Designing an antibody Fv against a GNAT acetyltransferase domain

The target is an acetyltransferase (GNAT) domain-containing protein from a Clostridiales bacterium, and the binder is an antibody Fv.

Target sequence: MLNRNQIQGYLAYDGDLSVGWCNAADIESYAGFVPDFARKNTCGKTISIVCFEIAPEYRGKGIALAFIDRVCSDAKTKGYAAVEGYAKLSDERNDFDYQGPVRLYQKAGFVEVTRENGQIVMRKTL

Starting design: VH: QVQLQQPGAELVMPGASVKLSCKASGYTFTSHFMHWVKQRPGEGLEWIGEIRPYYGNTNDNQKFKGKATLTVDKSSSTAYMQLSSLTSEDSAVYYCAREDYDLGGQFTIEYWGQGTSVTVSS VL: DIQMTQSPSSLSASLGGKVTITCKASQDIGKWLAWYQHKPGKGPRLLIHYASNLAPGIPSRFSGSGSGRDYSFSISNLEPVDIATYYCLQDSTGDTFGAGTKLELK

Co-folded model of the target and the binder:
Amino acid sequence: MLNRNQIQGYLAYDGDLSVGWCNAADIESYAGFVPDFARKNTCGKTISIVCFEIAPEYRGKGIALAFIDRVCSDAKTKGYAAVEGYAKLSDERNDFDYQGPVRLYQKAGFVEVTRENGQIVMRKTL
Amino acid sequence: QVQLQQPGAELVMPGASVKLSCKASGYTFTSHFMHWVKQRPGEGLEWIGEIRPYYGNTNDNQKFKGKATLTVDKSSSTAYMQLSSLTSEDSAVYYCAREDYDLGGQFTIEYWGQGTSVTVSS
Amino acid sequence: DIQMTQSPSSLSASLGGKVTITCKASQDIGKWLAWYQHKPGKGPRLLIHYASNLAPGIPSRFSGSGSGRDYSFSISNLEPVDIATYYCLQDSTGDTFGAGTKLELK
Repeated sequence: MLNRNQIQGYLAYDGDLSVGWCNAADIESYAGFVPDFARKNTCGKTISIVCFEIAPEYRGKGIALAFIDRVCSDAKTKGYAAVEGYAKLSDERNDFDYQGPVRLYQKAGFVEVTRENGQIVMRKTL
Repeated sequence: QVQLQQPGAELVMPGASVKLSCKASGYTFTSHFMHWVKQRPGEGLEWIGEIRPYYGNTNDNQKFKGKATLTVDKSSSTAYMQLSSLTSEDSAVYYCAREDYDLGGQFTIEYWGQGTSVTVSS
Repeated sequence: DIQMTQSPSSLSASLGGKVTITCKASQDIGKWLAWYQHKPGKGPRLLIHYASNLAPGIPSRFSGSGSGRDYSFSISNLEPVDIATYYCLQDSTGDTFGAGTKLELK
């Protein structure tokens, strides 16, 4: 049986070129990925934003913030209670993903809920 | 070129309100937050707040809650700050400033207006 | 609220010299700190962002460093055009300016 690869989350395009990706879905879709301390603080049906990837030449154009806006809009339409992100204090990047600083989420209307192990749970109630 | 145009001066009566303007050009107005900053004569810079032009939402310094109200008019690419119940403490230069994403992936204030000097006559 | 303590409040220095200004945050701000130059009659000018990165067009005689809560800014080889007031700004959580440092030449 052939398994299809599905793109989870959101894509950004410049014409036909995919220039960004935002990994976001129902928090229950991320078994083991979302920290346990974040799960303890959920306040109802929740979308988690877990990372961004943005092509280097397209960074600094507000694409991450636009992803967050779209996730929040869609979540509200689907009856979700909240959206969460898992920010870093510093601009830390690794080879695999980017989670964004606290200020990114604050600009989208998120507030800090808790922090542990170098991660800061940011939440927007819808 | 990014430009933020502010009127040079405003003379206002105590107890009145004034609405300061900041007309933006040279970029997509709705794509960047606009900040407002106060400086009293002989004093330092003080952050008042920021507004997101696309949605009109704000993040404000609590010190200015009830004093300053930030708005935008997207059709004219103009940001506004209304100062209410003016007193001599409100006599200052007020700057609008736009942030830029490119500087380290952070929302750093980079482009500034020349400021509007508000004088509250006694 | 994050408090920023900037020191000193004023400096007097000679042409060609070096000055250092410090800012201390009330909590860890993750290097989200910028430095501005402000001259009368003009809007402030961004010099440094993310603690140590020079803004475009800023000469390398300006430098910044620091992490956590403690940050420093230096101007080497001072020139007459450097007469100004200098401010730090934290932009980790909201925005908070330091009180400023007025630089004068002897």

Numbering is sequential along each chain. H: marks the heavy chain, L: the light chain, and target residues carry no prefix. The site includes a helical stretch bearing Arg103, Gln106 and Lys107, a second bearing Leu65 and Asp69, and loops around Gly60, Leu89 and Pro101.

Every structure and outcome here is a computed prediction, and none comes from an assay. Each variant is built on the best design so far, the incumbent, and compared with it.

1. Predicted binding strength for the H:G105V and L:Y50F variant is lower than for the incumbent. L:Tyr50 lies against the target's Asp91 and hydrogen-bonds to its backbone, whereas phenylalanine, lacking the hydroxyl, makes no lasting contact. H:Val105 only grazes Arg93 and Tyr98. The lost bond may matter, but the two changes cannot be separated.

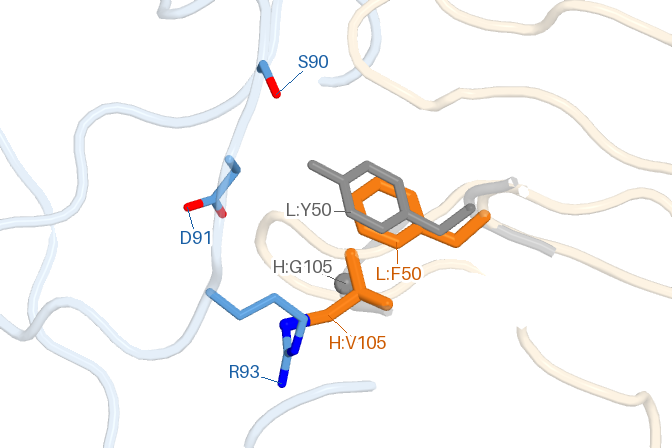
L:Y50F and H:G105V near Ser90, Asp91 and Arg93, with old side chains in gray, new ones in orange and target residues in blue. Each close-up shows one of several predicted models, with close polar atoms joined by dashes; the description keeps to bonds found in a majority of the models.

2. With H:Q106E, the predicted interface is about as good as the incumbent's. Neither glutamine nor glutamate at this CDR-H3 position holds on to the target, so the added charge apparently finds no partner.

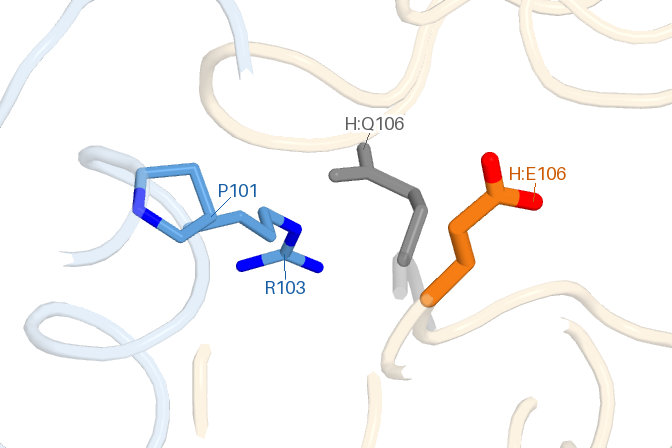
H:Q106E with the target's Pro101 and Arg103.

3. With H:D102E introduced, predicted affinity holds steady. Both acids rest against Gly60 in a target loop. A hydrogen bond appears between the H:Gly104 backbone and Tyr98, without evident benefit.

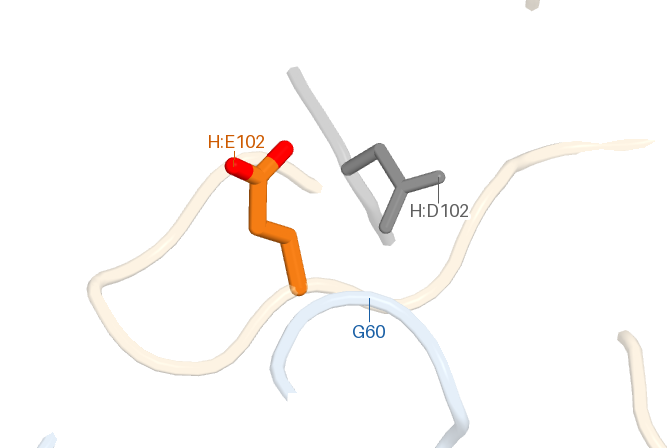
H:D102E beside Gly60, with the old binder overlaid on the new pose.

4. All told, the H:D102G and L:D91N variant is predicted to bind much like the incumbent. Glycine gives up most of the contact with Gly60, and L:Asn91 only brushes Arg103, as the aspartate does. H:Asn59 gains a hydrogen bond to the Gln106 backbone. Taken with variant 3, this suggests that H:102 asks little of its side chain.

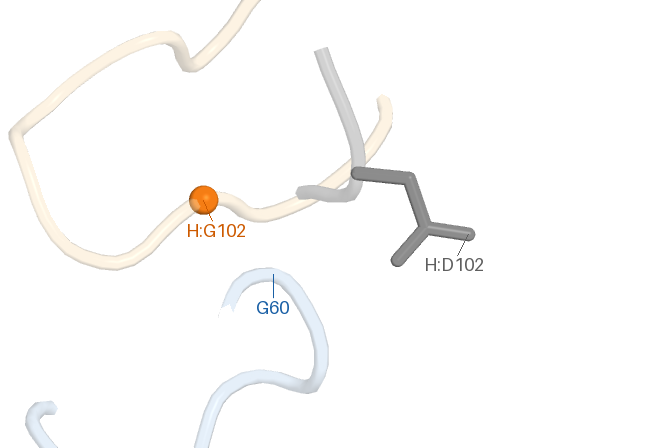
H:D102G beside Gly60, with the old binder superimposed on the new pose.

5. If you make H:Y55L and L:D28Q, predicted binding goes down. H:Tyr55 in CDR-H2 leans on Asp69, and L:Asp28 in CDR-L1 on Leu89, but both replacements hardly reach these partners. Either loosened contact could be responsible, and the H:Asn59 bond to Gln106, seen again here, does not make up the difference.

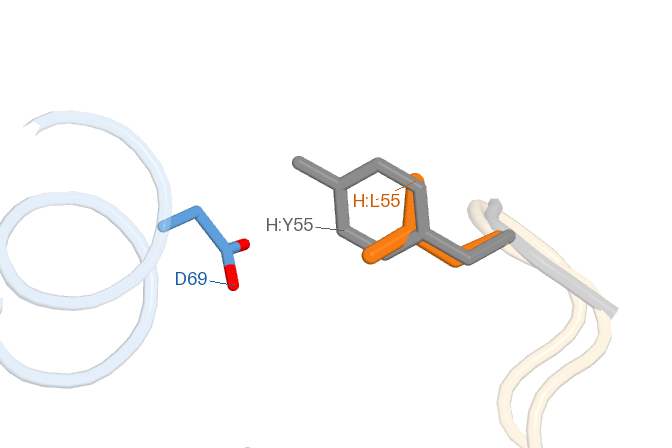
H:Y55L and the target's Asp69.

6. In the prediction, L:G30P with L:D91R looks like a large step backward. Proline loses the glycine's faint contact with Leu89 and Ser90. L:Arg91 bonds to Arg103 through its backbone, but brings positive charge close to Arg103 and Lys107. L:Tyr50 picks up Phe96, while L:Asp28 leaves Leu89 and L:Gly94 loses its bond to Gln106. Charge repulsion is a plausible cause, though proline may also strain CDR-L1.

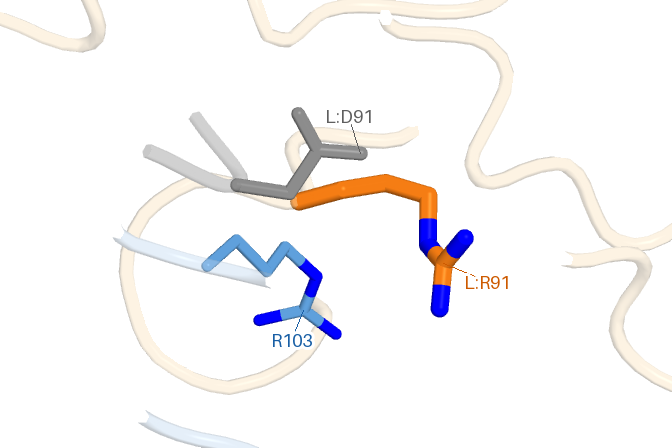
L:D91R and the target's Arg103.

7. Computed binding strength for L:T93N seems level with the incumbent. The CDR-L3 threonine skims Val102 and Gln106, and asparagine turns this into a hydrogen bond with Gln106. However, H:Tyr55 slips off Asp69 and H:Phe107 off Arg103, which may cancel the gain.

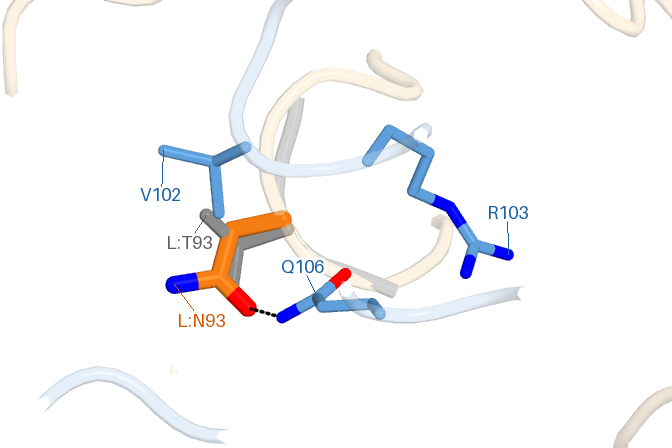
L:T93N with Val102, Arg103 and Gln106.

8. With H:N59D, the predicted interface is far worse than the incumbent's. H:Asn59 sits at the fringe of Arg103, Gln106 and Lys107, yet aspartate makes no stable contact with this positive patch. The pose shifts, and although L:Asp91 engages Arg103, H:Glu50 loses its salt bridge there, H:Phe107 leaves Lys107 and L:Asp28 leaves Leu89. Aspartate may crowd the binder's existing acids, and it cannot donate a hydrogen bond as the asparagine amide can.

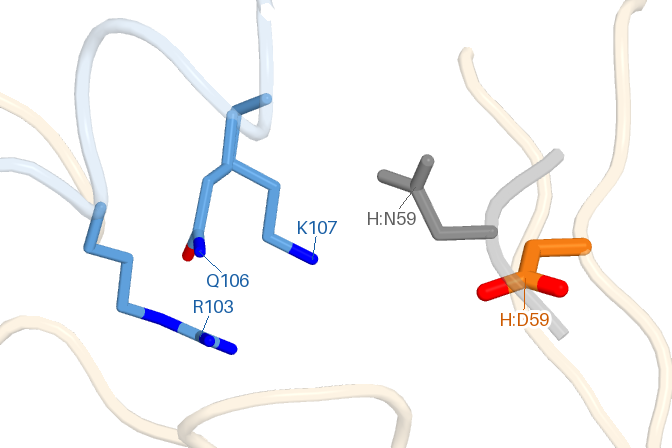
H:N59D with Arg103, Gln106 and Lys107.

9. With H:F33E and L:T93S introduced, predicted affinity falls sharply. In the incumbent, H:Phe33 of CDR-H1 lies against Lys107, and L:Thr93 makes only glancing contact. The variant cannot be placed reliably on the target, so its contacts explain nothing. Losing an aromatic surface beside the lysine is the likelier cause, although neither change is tested alone.

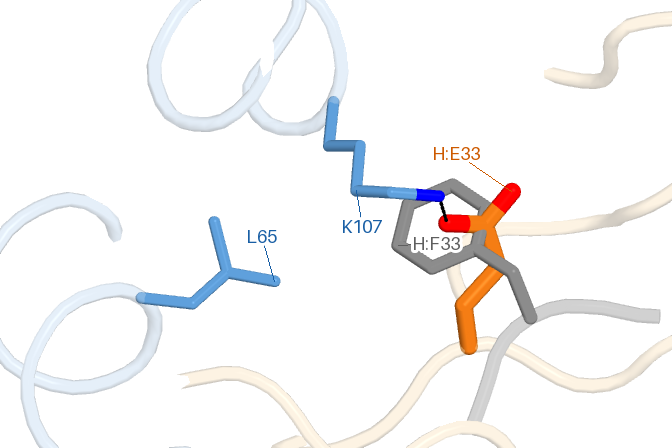
H:F33E with the target's Leu65 and Lys107.

10. All told, the H:E99D variant is predicted to bind more strongly, and it becomes the incumbent. Glutamate in CDR-H3 both presses against Lys107 and forms a salt bridge with it. Aspartate, one methylene shorter, keeps only the bridge, and H:Asn59 bonds to the Gln106 backbone. The shorter acid may let the surfaces settle together better, since that bond also appears in variants that bring no gain.

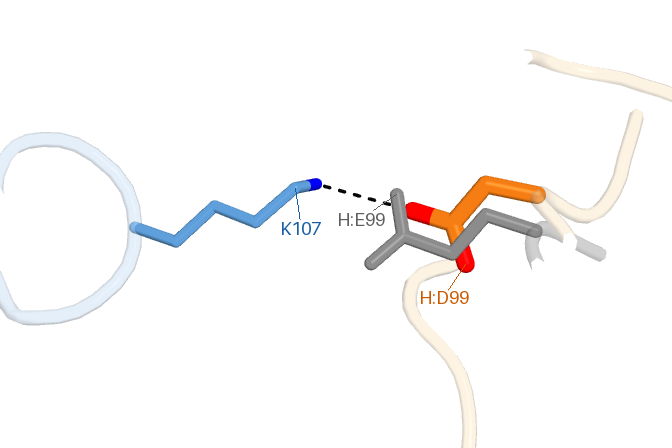
H:E99D and the target's Lys107.

11. If you make H:Y55K and H:Y101E, predicted binding goes up, and both changes are carried forward. H:Lys55 replaces ring packing on Asp69 with a salt bridge, despite the like charge of Lys124 nearby. H:Tyr101 rests on Gly62 and Leu65, whereas glutamate rests on Gly60 and hydrogen-bonds to the Gly62 backbone. H:Asn57 also gains a bond to the Lys107 backbone. These polar contacts seem to outweigh lost packing on Arg103 and the target's Asp91, but the credit belongs to the pair.

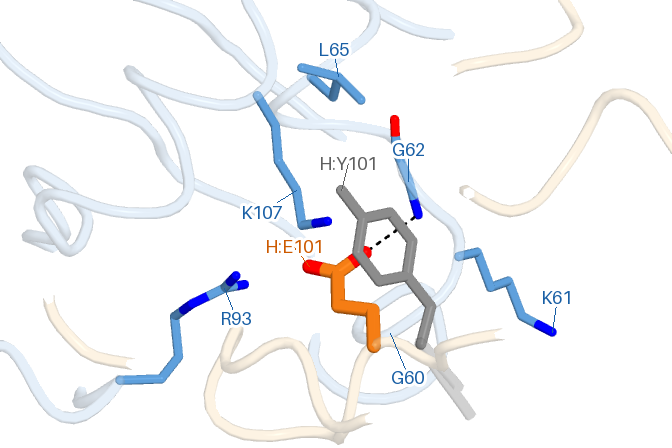
H:Y101E with the Gly60 to Gly62 loop, Leu65, Arg93 and Lys107.

12. As modelled, L:Y50K looks like a wash. The CDR-L2 tyrosine now lies against Glu92. Lysine instead packs and forms a salt bridge with the target's Asp91, which L:Trp32 also touches again. The cost of taking both charges out of water may offset their attraction.

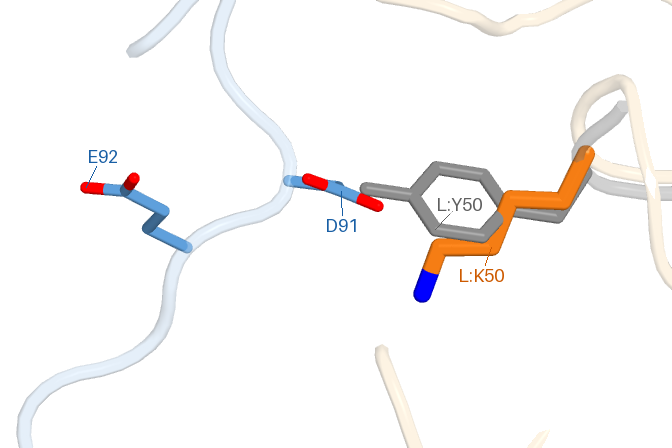
L:Y50K with the target's Asp91 and Glu92.

13. Predicted binding strength for L:W32Y with L:G94L is higher than for the incumbent, and this variant takes its place. Tyrosine keeps the tryptophan's packing on Pro101 but drops its hydrogen bond to the Leu89 backbone. L:Leu94 retains the backbone bond to Gln106, loses the one to Arg103, and adds a side chain against Gln106. H:Phe33 lets go of Leu65, and H:Leu103 of Arg59. The leucine's added packing could explain the gain, but it is never tested alone.

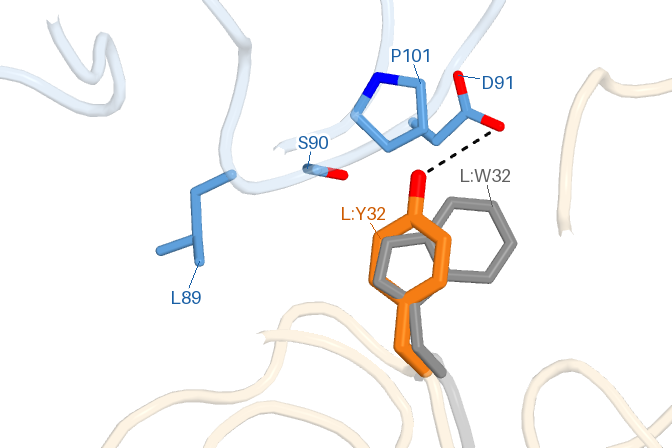
L:W32Y with Leu89, Ser90, Asp91 and Pro101.

14. With H:K55R and L:D95P, the predicted interface is roughly equal to the incumbent's. Arginine preserves the salt bridge to Asp69, though not the lysine's packing. Proline gives up the L:Asp95 salt bridge and scarcely meets Arg103. Either that bridge contributes little, or the two changes offset each other.

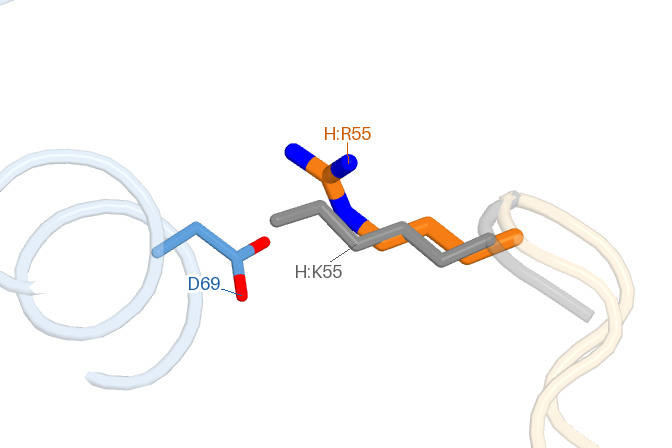
H:K55R and the target's Asp69.

15. With L:D95L introduced, predicted affinity holds steady. Leucine exchanges the salt bridge for packing against Arg103. Together with variant 14, this suggests that the charge at L:95 is dispensable, perhaps because H:Glu50 already pairs with that arginine.

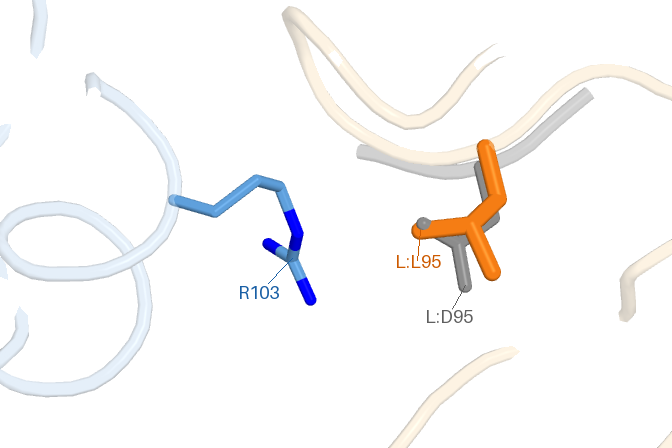
L:D95L and the target's Arg103.

The best design overall is variant 13, carrying H:Y55K, H:E99D, H:Y101E, L:W32Y and L:G94L. It is predicted to bind far better than the starting design, with a confidently modelled interface.

Final design: VH: QVQLQQPGAELVMPGASVKLSCKASGYTFTSHFMHWVKQRPGEGLEWIGEIRPYKGNTNDNQKFKGKATLTVDKSSSTAYMQLSSLTSEDSAVYYCARDDEDLGGQFTIEYWGQGTSVTVSS VL: DIQMTQSPSSLSASLGGKVTITCKASQDIGKYLAWYQHKPGKGPRLLIHYASNLAPGIPSRFSGSGSGRDYSFSISNLEPVDIATYYCLQDSTLDTFGAGTKLELK

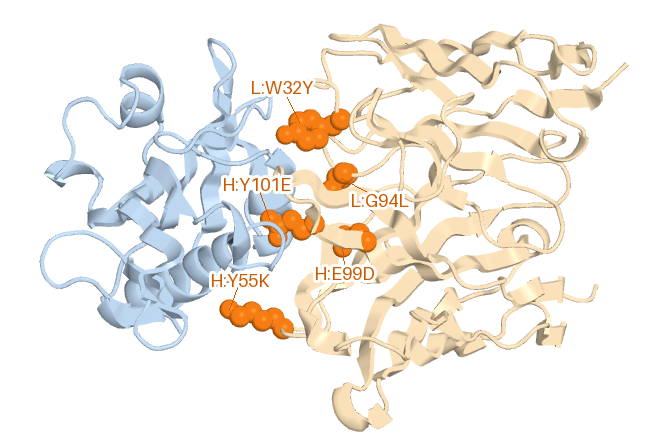
The final complex, with the target in pale blue, the binder in pale orange and side chains that differ from the start as orange spheres.

The predictions favor a binder that meets Arg103 and Lys107 with well-placed acids, at H:Glu50 and the short H:Asp99, while H:Phe33 and H:Phe107 lay aromatic rings against the lysine. Asp69 is served by positive side chains at H:52 and H:55. Neutral amides at H:57 and H:59, and glutamate at H:101, bond to the target's backbone. On the light chain, the favored design has aspartate at L:28 against Leu89, an aromatic at L:32 against Pro101, and leucine at L:94 against Gln106. H:102, H:106 and L:95 tolerate the changes tried.

The clearest thing to avoid is aspartate at H:59, which shows that a positive patch does not welcome every acid. Glutamate at H:33, arginine at L:91, proline at L:30 and leucine at H:55 are also suspect, as are L:Y50F, H:G105V and L:D28Q, though each is seen only alongside another change.